# Substitutions in a minibinder against an SLH domain-containing protein

The target was an SLH domain-containing protein from Oscillatoriales, possibly a single domain of it, and the binder was an 80-residue helical miniprotein. All structures were modeled, so every effect on binding should be read as a prediction rather than a measurement.

Target: MNIISGFPDGTFKPDQGLTRAQYAALLAKAFELAPRRDATNFKDVAADFWAKVAIEKANRGGFLAGYPDITFRPNQNLTRAQAVVSLVNGLQLGGGNPNSLSVYSDRALIPSFATAQVATATERKMVVNYPARDRFSPARDITRGEISALIYQTLVATNRTQPINSPYIV

Starting design: SRTTERLRMIAELMAAMAEDKPGSPRWRRKRAAKRRLIQLLMEGVEAGAADDADLTEDDKKKMNKSQEEMKVVFEEVMAQ

Co-folded model of the target and the binder:
């Protein structure tokens, strides 16, 4: 099979991280982002920024908040913990038992702001870990392939699509 | 939707690639094919990031054709 050559610089996009702006754009395609709140006018998102509309929808939908200094940081890469928090909060999922985190050998690295959301996502079969199911890796930049799998499992967990078999779903 | 189906195919390809079977030339060819297909699927999802609700009929026709071509390739890759 010889459909496509790689990028000119030889990088493989599925293994690369994505920015918060790119994630917002992906959310807008995968989900209906109904507004739940007023949008924040972030200092660092110009009116003509390419992702302005997607960021506004994600923010109003409760999927992405800004930082205390009223910035969005659109060009900063998204971490795995941030991705899970975003999906759990945006879909208003809850009820995760903190004991669910015991499946992760690196659970001590999960920051306090994310423990409830990671527990919720784990119980709802949203989390997909490669190559080891028991390594959450909260601070690592989530890759484009990983966010695709996480979003798909989120669609499954919210009854928007059919389950798949994968041994990497926790 | 077209995005949901592409995300499904990516998730299945990611799982298939995570299997530990390194070393043989056949394994390397199969892995390379999966990586190329994930890249193509990702490009389709990301290209749609610029889409809005007002797609032309020509745009929709092109997207549907591309989606069908990807599904055929996906089925071939996963059947091996």
């Amino acid at each position: 099979m010889n459909i496509i050559s790689g990028f000119p610089d030889g990088t493989f996009k599925p293994d690369q991280g994505l920015t918060r702006a790119q994630y917002a754009a992906l959310l807008a395609k995968a989900f209906e982002l109904a507004p739940r709140r007023d949008a924040t006018n972030f200092k660092d998102v110009a009116a003509d920024f390419w992702a302005k509309v997607a960021i506004e929808k994600a923010n109003r939908g409760g999927f992405l908040a800004g930082y205390p200094d009223i910035t969005f940081r659109p060009n900063q890469n998204l971490t795995r913990a941030q991705a899970v928090v975003s999906l759990v909060n945006g879909l208003q999922l809850g009820g995760g038992n903190p004991n669910s985190l015991s499946v992760y050998s690196d659970r001590a690295l999960i920051p306090s702001f994310a423990t409830a959301q990671v527990a919720t996502a784990t119980e709802r079969k949203m989390v997909v870990n490669y190559p080891a199911r028991d390594r959450f890796s909260p601070a690592r930049d989530i890759t484009r392939g990983e966010i695709s799998a996480l979003i798909y499992q989120t669609l499954v967990a919210t009854n928007r699509t059919q389950p798949i078999n994968s041994p990497y779903i926790v | 939707s077209r995005t949901t189906e592409r995300l499904r195919m990516i998730a299945e390809l990611m799982a298939a690639m995570a299997e530990d079977k390194p070393g043989s030339p056949r394994w390397r060819r199969k892995r390379a094919a999966k990586r190329r297909l994930i890249q193509l699927l990702m490009e389709g999802v990301e290209a749609g990031a610029a889409d809005d609700a007002d797609l032309t009929e020509d745009d929709k026709k092109k997207m549907n054709k591309s989606q069908e071509e990807m599904k055929v390739v996906f089925e071939e890759v996963m059947a091996q």

Binder helix 1 lay along the target helix bearing G145, S148, A149, I151 and Y152, and reached loop residues Y130, I164 and Y168. Binder helix 2 contacted the target's N-terminal region and R144, and the following loop hydrogen-bonded to target K29. Each mutant was built from and compared with the incumbent, the best design up to that point.

## Helix 1 and helix 2

M14Q replaced a helix 1 methionine that packed against target Y130 and G145. The mutant was expected to be a much weaker binder. Glutamine kept both neighbors, but the pose shifted, and binder R35 and Q39 lost contact with target F12 and F7, respectively. A polar amide probably paid a penalty for giving up water in this spot.

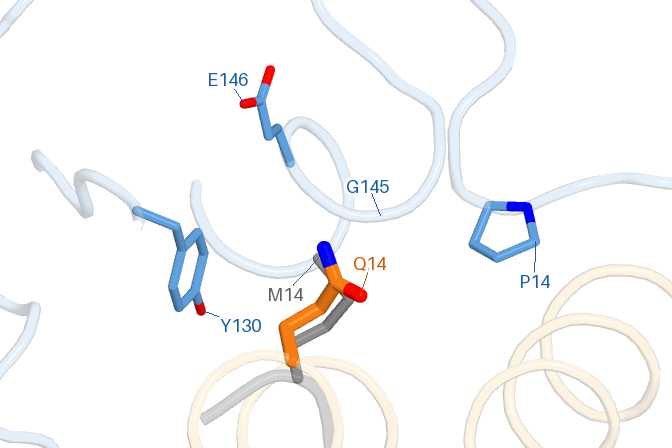
M14Q near target P14, Y130, G145 and E146, with the old side chain gray, the new one orange and target residues blue. These views use one predicted model apiece and draw its polar contacts as dashes; the text counts only contacts that most of the models share.

V45I lengthened a helix 2 side chain that only grazed target L26 and K29. The result was a predicted gain, and this mutant became the incumbent. I45 made a backbone hydrogen bond to K29, and binder T3 picked up target A30. Since an aliphatic side chain cannot form that bond, the extra carbon may have helped by seating the end of the helix better.

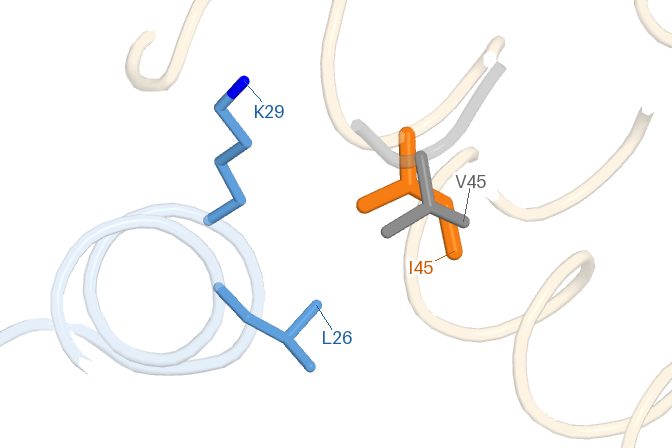
V45I beside target L26 and K29.

A33V altered a helix 2 position with no persistent target contact. Predicted binding was essentially unchanged. Valine made no steady contact either, which probably explains the indifference.

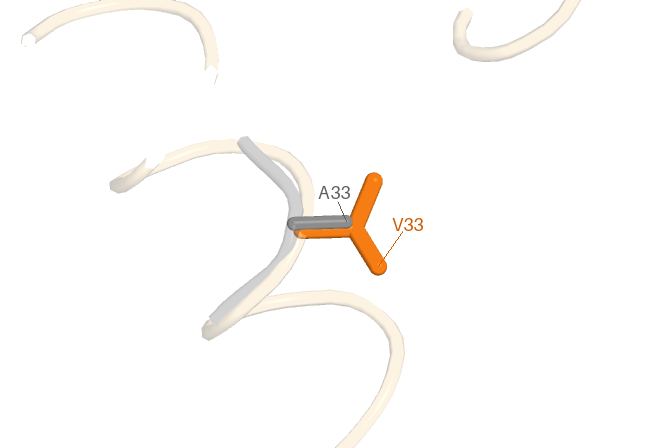
A33V, with no target residue close enough to draw.

L7A/I45L shortened the helix 1 leucine that lay against target S148, I151 and Y152, and exchanged the isoleucine bonded to K29 for its isomer. A large predicted loss followed. A7 reached only S148, while L45 packed on target L26 without the hydrogen bond. The pose shifted, and binder A15, A18 and E19 lost contacts with target Y168. A cavity at position 7 was a plausible cause, although the substitutions were not separated.

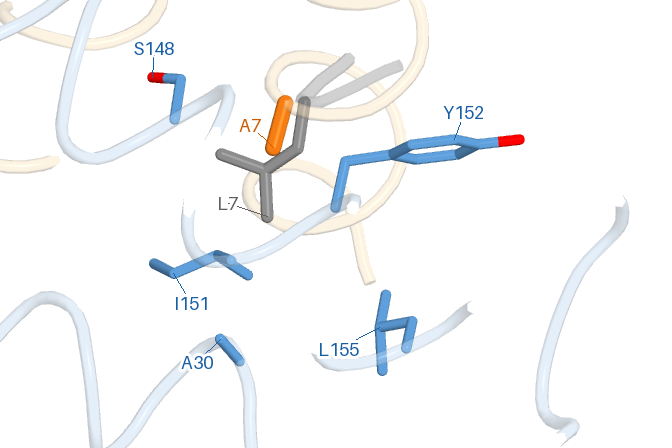
L7A among target A30, S148, I151, Y152 and L155.

## The helix 2 end, its loop and helix 1

E43P/A50D changed a helix 2 glutamate without steady target contacts and a loop alanine that brushed target A28 and K29. There was no clear predicted change. In a shifted pose, P43 packed against target A25 and W50, while D50 made no lasting contact. Binder W27 and R28 gained target F12, but T4 lost target L155 and I38 lost target P14, so the changes may have canceled.

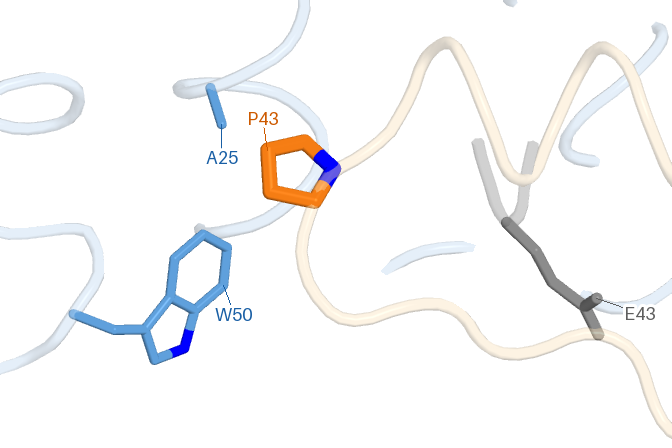
E43P near target A25 and W50, with the old binder laid onto the new pose.

In R8K/E46P, the helix 1 arginine had packed on target Y152 and I164, and the helix 2 glutamate had made a backbone hydrogen bond to target K29. This pair was expected to be a far weaker binder. K8 kept both contacts, but P46 scarcely reached K29, the pose moved, and binder I45 also lost its bond to K29. Proline, which lacks an amide hydrogen, may have distorted the helix end, though a cost from R8K could not be excluded.

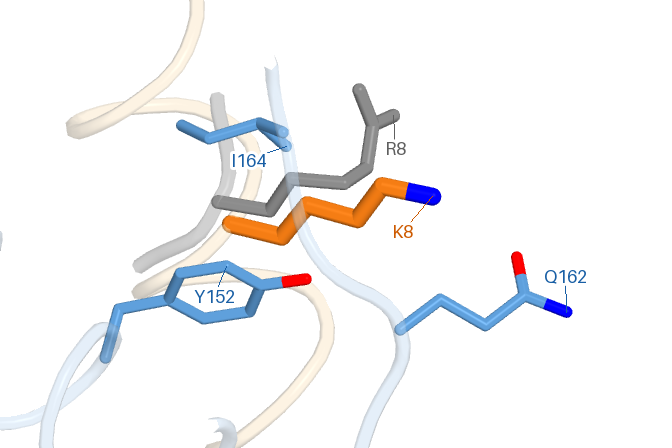
R8K beside target Y152, Q162 and I164.

M14V/Q39P replaced the methionine, then touching target Y130, G145 and E146, and a helix 2 glutamine resting on target F12. Predicted binding stayed about level. V14 retained only Y130, P39 kept F12, and helix 1 resettled, gaining contacts with target S166 and P167 while losing others. Set beside M14Q, this suggested that position 14 tolerated a smaller nonpolar residue better than a polar one, with the caveat that Q39P was also present.

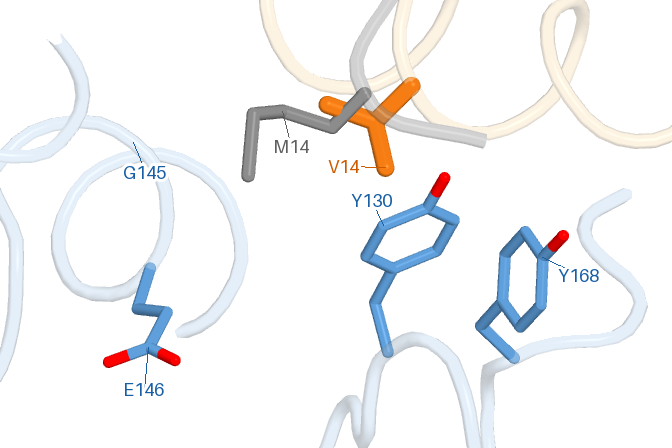
M14V near target Y130, G145, E146 and Y168.

## The target's N-terminal loop and helix 1

R35M removed a helix 2 arginine that packed on target P14 and formed a salt bridge with target D15. The predicted effect was neutral. Methionine packed against both residues, and binder R31 took over the salt bridge, which probably compensated for the missing charge.

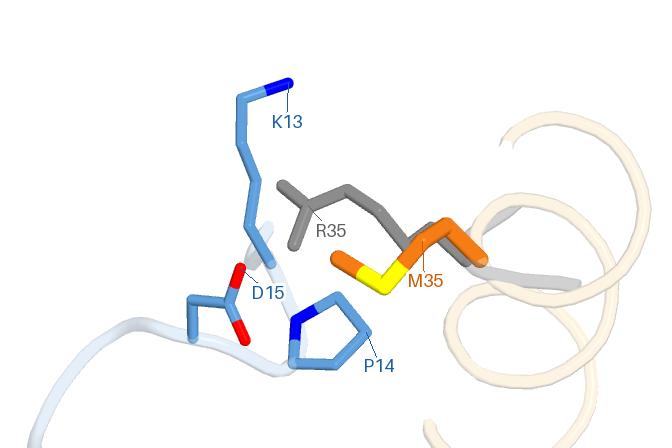
R35M beside target K13, P14 and D15.

L7S/R35A shrank both the leucine on target S148, I151 and Y152 and the arginine on target P14 and D15. The predicted loss was large, and no reliable pose emerged. Because R35M had been tolerated, the small polar serine was the likelier cause, but alanine at 35 may also have sacrificed packing that methionine preserved.

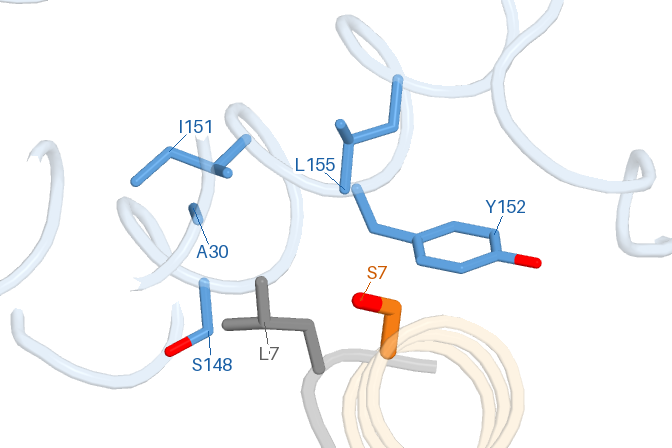
L7S among target A30, S148, I151, Y152 and L155, with the mutant laid onto the earlier design's pose.

## Contacts with target Y168 and F12

E19D shortened a helix 1 glutamate that packed against target Y168 and shared a backbone hydrogen bond with it. The mutant was expected to bind about as well as the incumbent. Aspartate kept these interactions and added another hydrogen bond to Y168, perhaps one too exposed to water to matter.

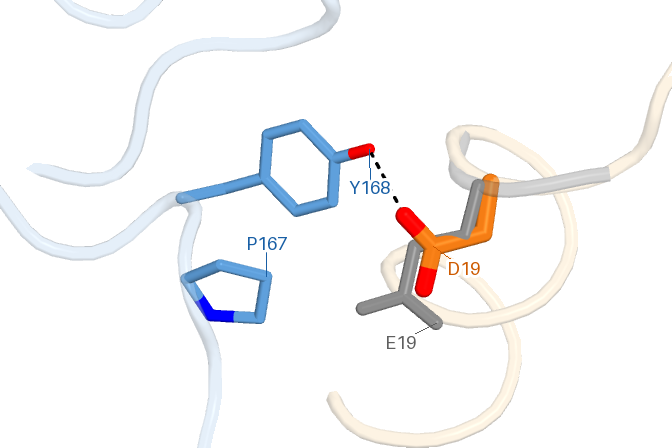
E19D beside target P167 and Y168.

Q39M put a nonpolar side chain in place of the glutamine on target F12. It brought neither a predicted gain nor a loss. Methionine touched target P14 as well as F12, but this extra packing apparently contributed little.

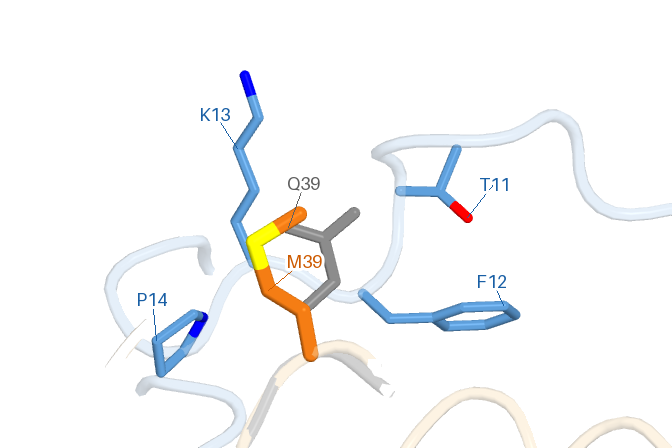
Q39M near target T11, F12, K13 and P14.

E19D/E43K again shortened the glutamate on target Y168, and reversed the charge at 43, which had no steady partner. Predicted binding remained similar. D19 behaved as before, K43 packed on target F7 and F12, and binder A18 and E46 gained target Y130 and R144, respectively. Additional contacts alone were evidently not enough.

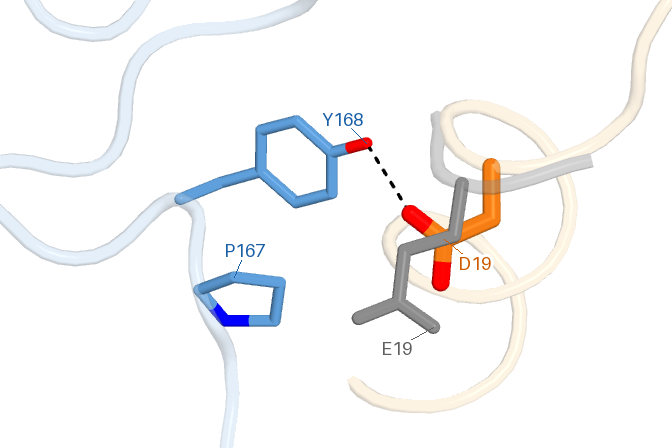
E19D, from the E19D/E43K mutant, beside target P167 and Y168.

E19K/K60E reversed the charges of the glutamate on target Y168 and a helix 3 lysine with no steady target contact. The mutant was expected to be a stronger binder and became the incumbent, retaining V45I. Neither new residue contacted the target steadily, but the pose shifted. Binder A15 moved from target Y168 to S166, K34 formed a salt bridge with target D15, and R35 hydrogen-bonded to the backbone of target K13, while A18 lost its bond to Y168. The benefit was probably indirect and could not be assigned to either substitution.

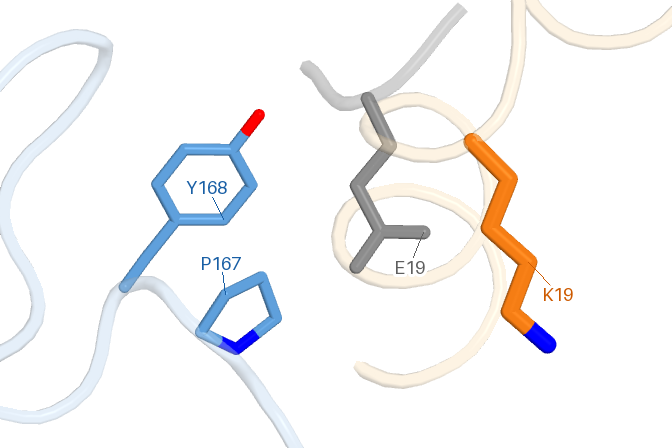
E19K near target P167 and Y168.

## Charged edges and the helix 1 face

R31L/D52N neutralized a helix 2 arginine that skimmed target K13 and D15 and a loop aspartate salt-bridged to target K29. Little predicted change resulted. L31 had no steady contact, N52 only grazed target K57, and binder D51 lost its salt bridge to K57. These ion pairs may have added little, as is common in exposed positions.

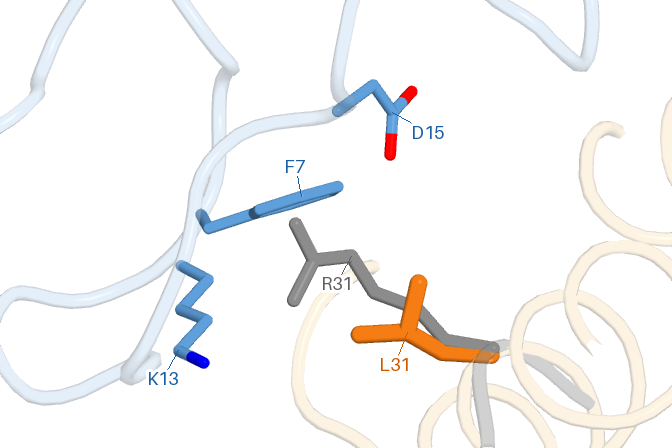
R31L near target F7, K13 and D15.

L7E introduced a charge where leucine packed on target S148, I151 and Y152. The mutant was expected to be a much weaker binder, and it yielded no dependable pose. This lone substitution isolated position 7, where burying a carboxylate against a largely nonpolar surface was probably too costly.

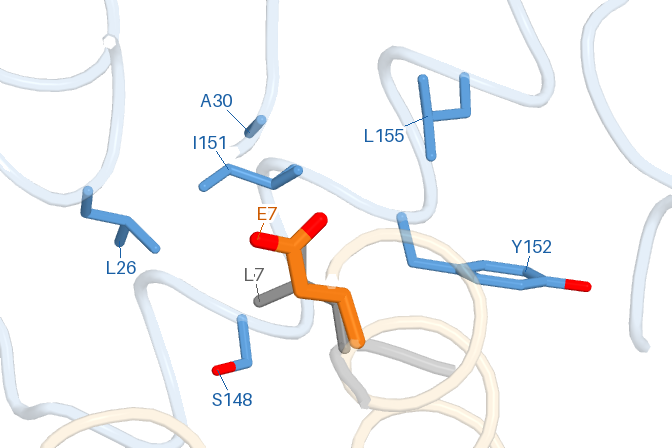
L7E among target L26, A30, S148, I151, Y152 and L155.

## The final interface

The best design was V45I/E19K/K60E, which had a confidently modeled interface and was expected to be a far stronger binder than the start.

Final design: SRTTERLRMIAELMAAMAKDKPGSPRWRRKRAAKRRLIQLLMEGIEAGAADDADLTEDDEKKMNKSQEEMKVVFEEVMAQ

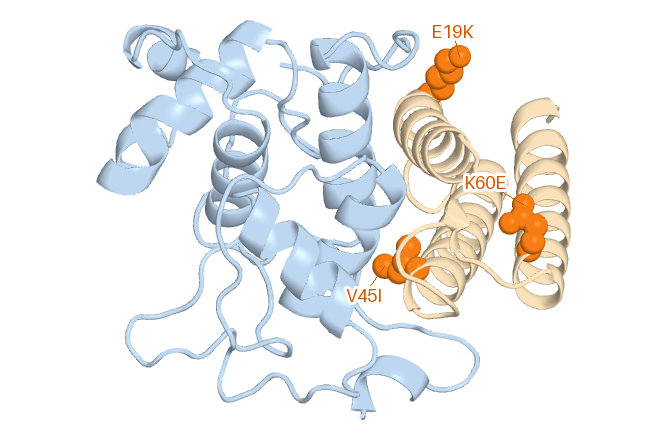
The final complex, with the target pale blue, the binder pale orange and side chains that differ from the start as orange spheres.

The predictions favored a substantial hydrophobic side chain at binder position 7, against target S148, I151 and Y152, and a nonpolar one at 14, against target Y130. At 45 they preferred isoleucine to valine, and I45 ultimately packed on target Q22, A25 and L26. Lysine at 19 and glutamate at 60 were favored as a pair. Binder positions 31, 33, 35, 39, 43, 50 and 52 each tolerated a substitution, and extra contacts there brought no predicted gain. The changes to avoid were a charge at 7 and glutamine at 14 and, on the less certain evidence of double mutants, a small residue at 7 and proline at 46.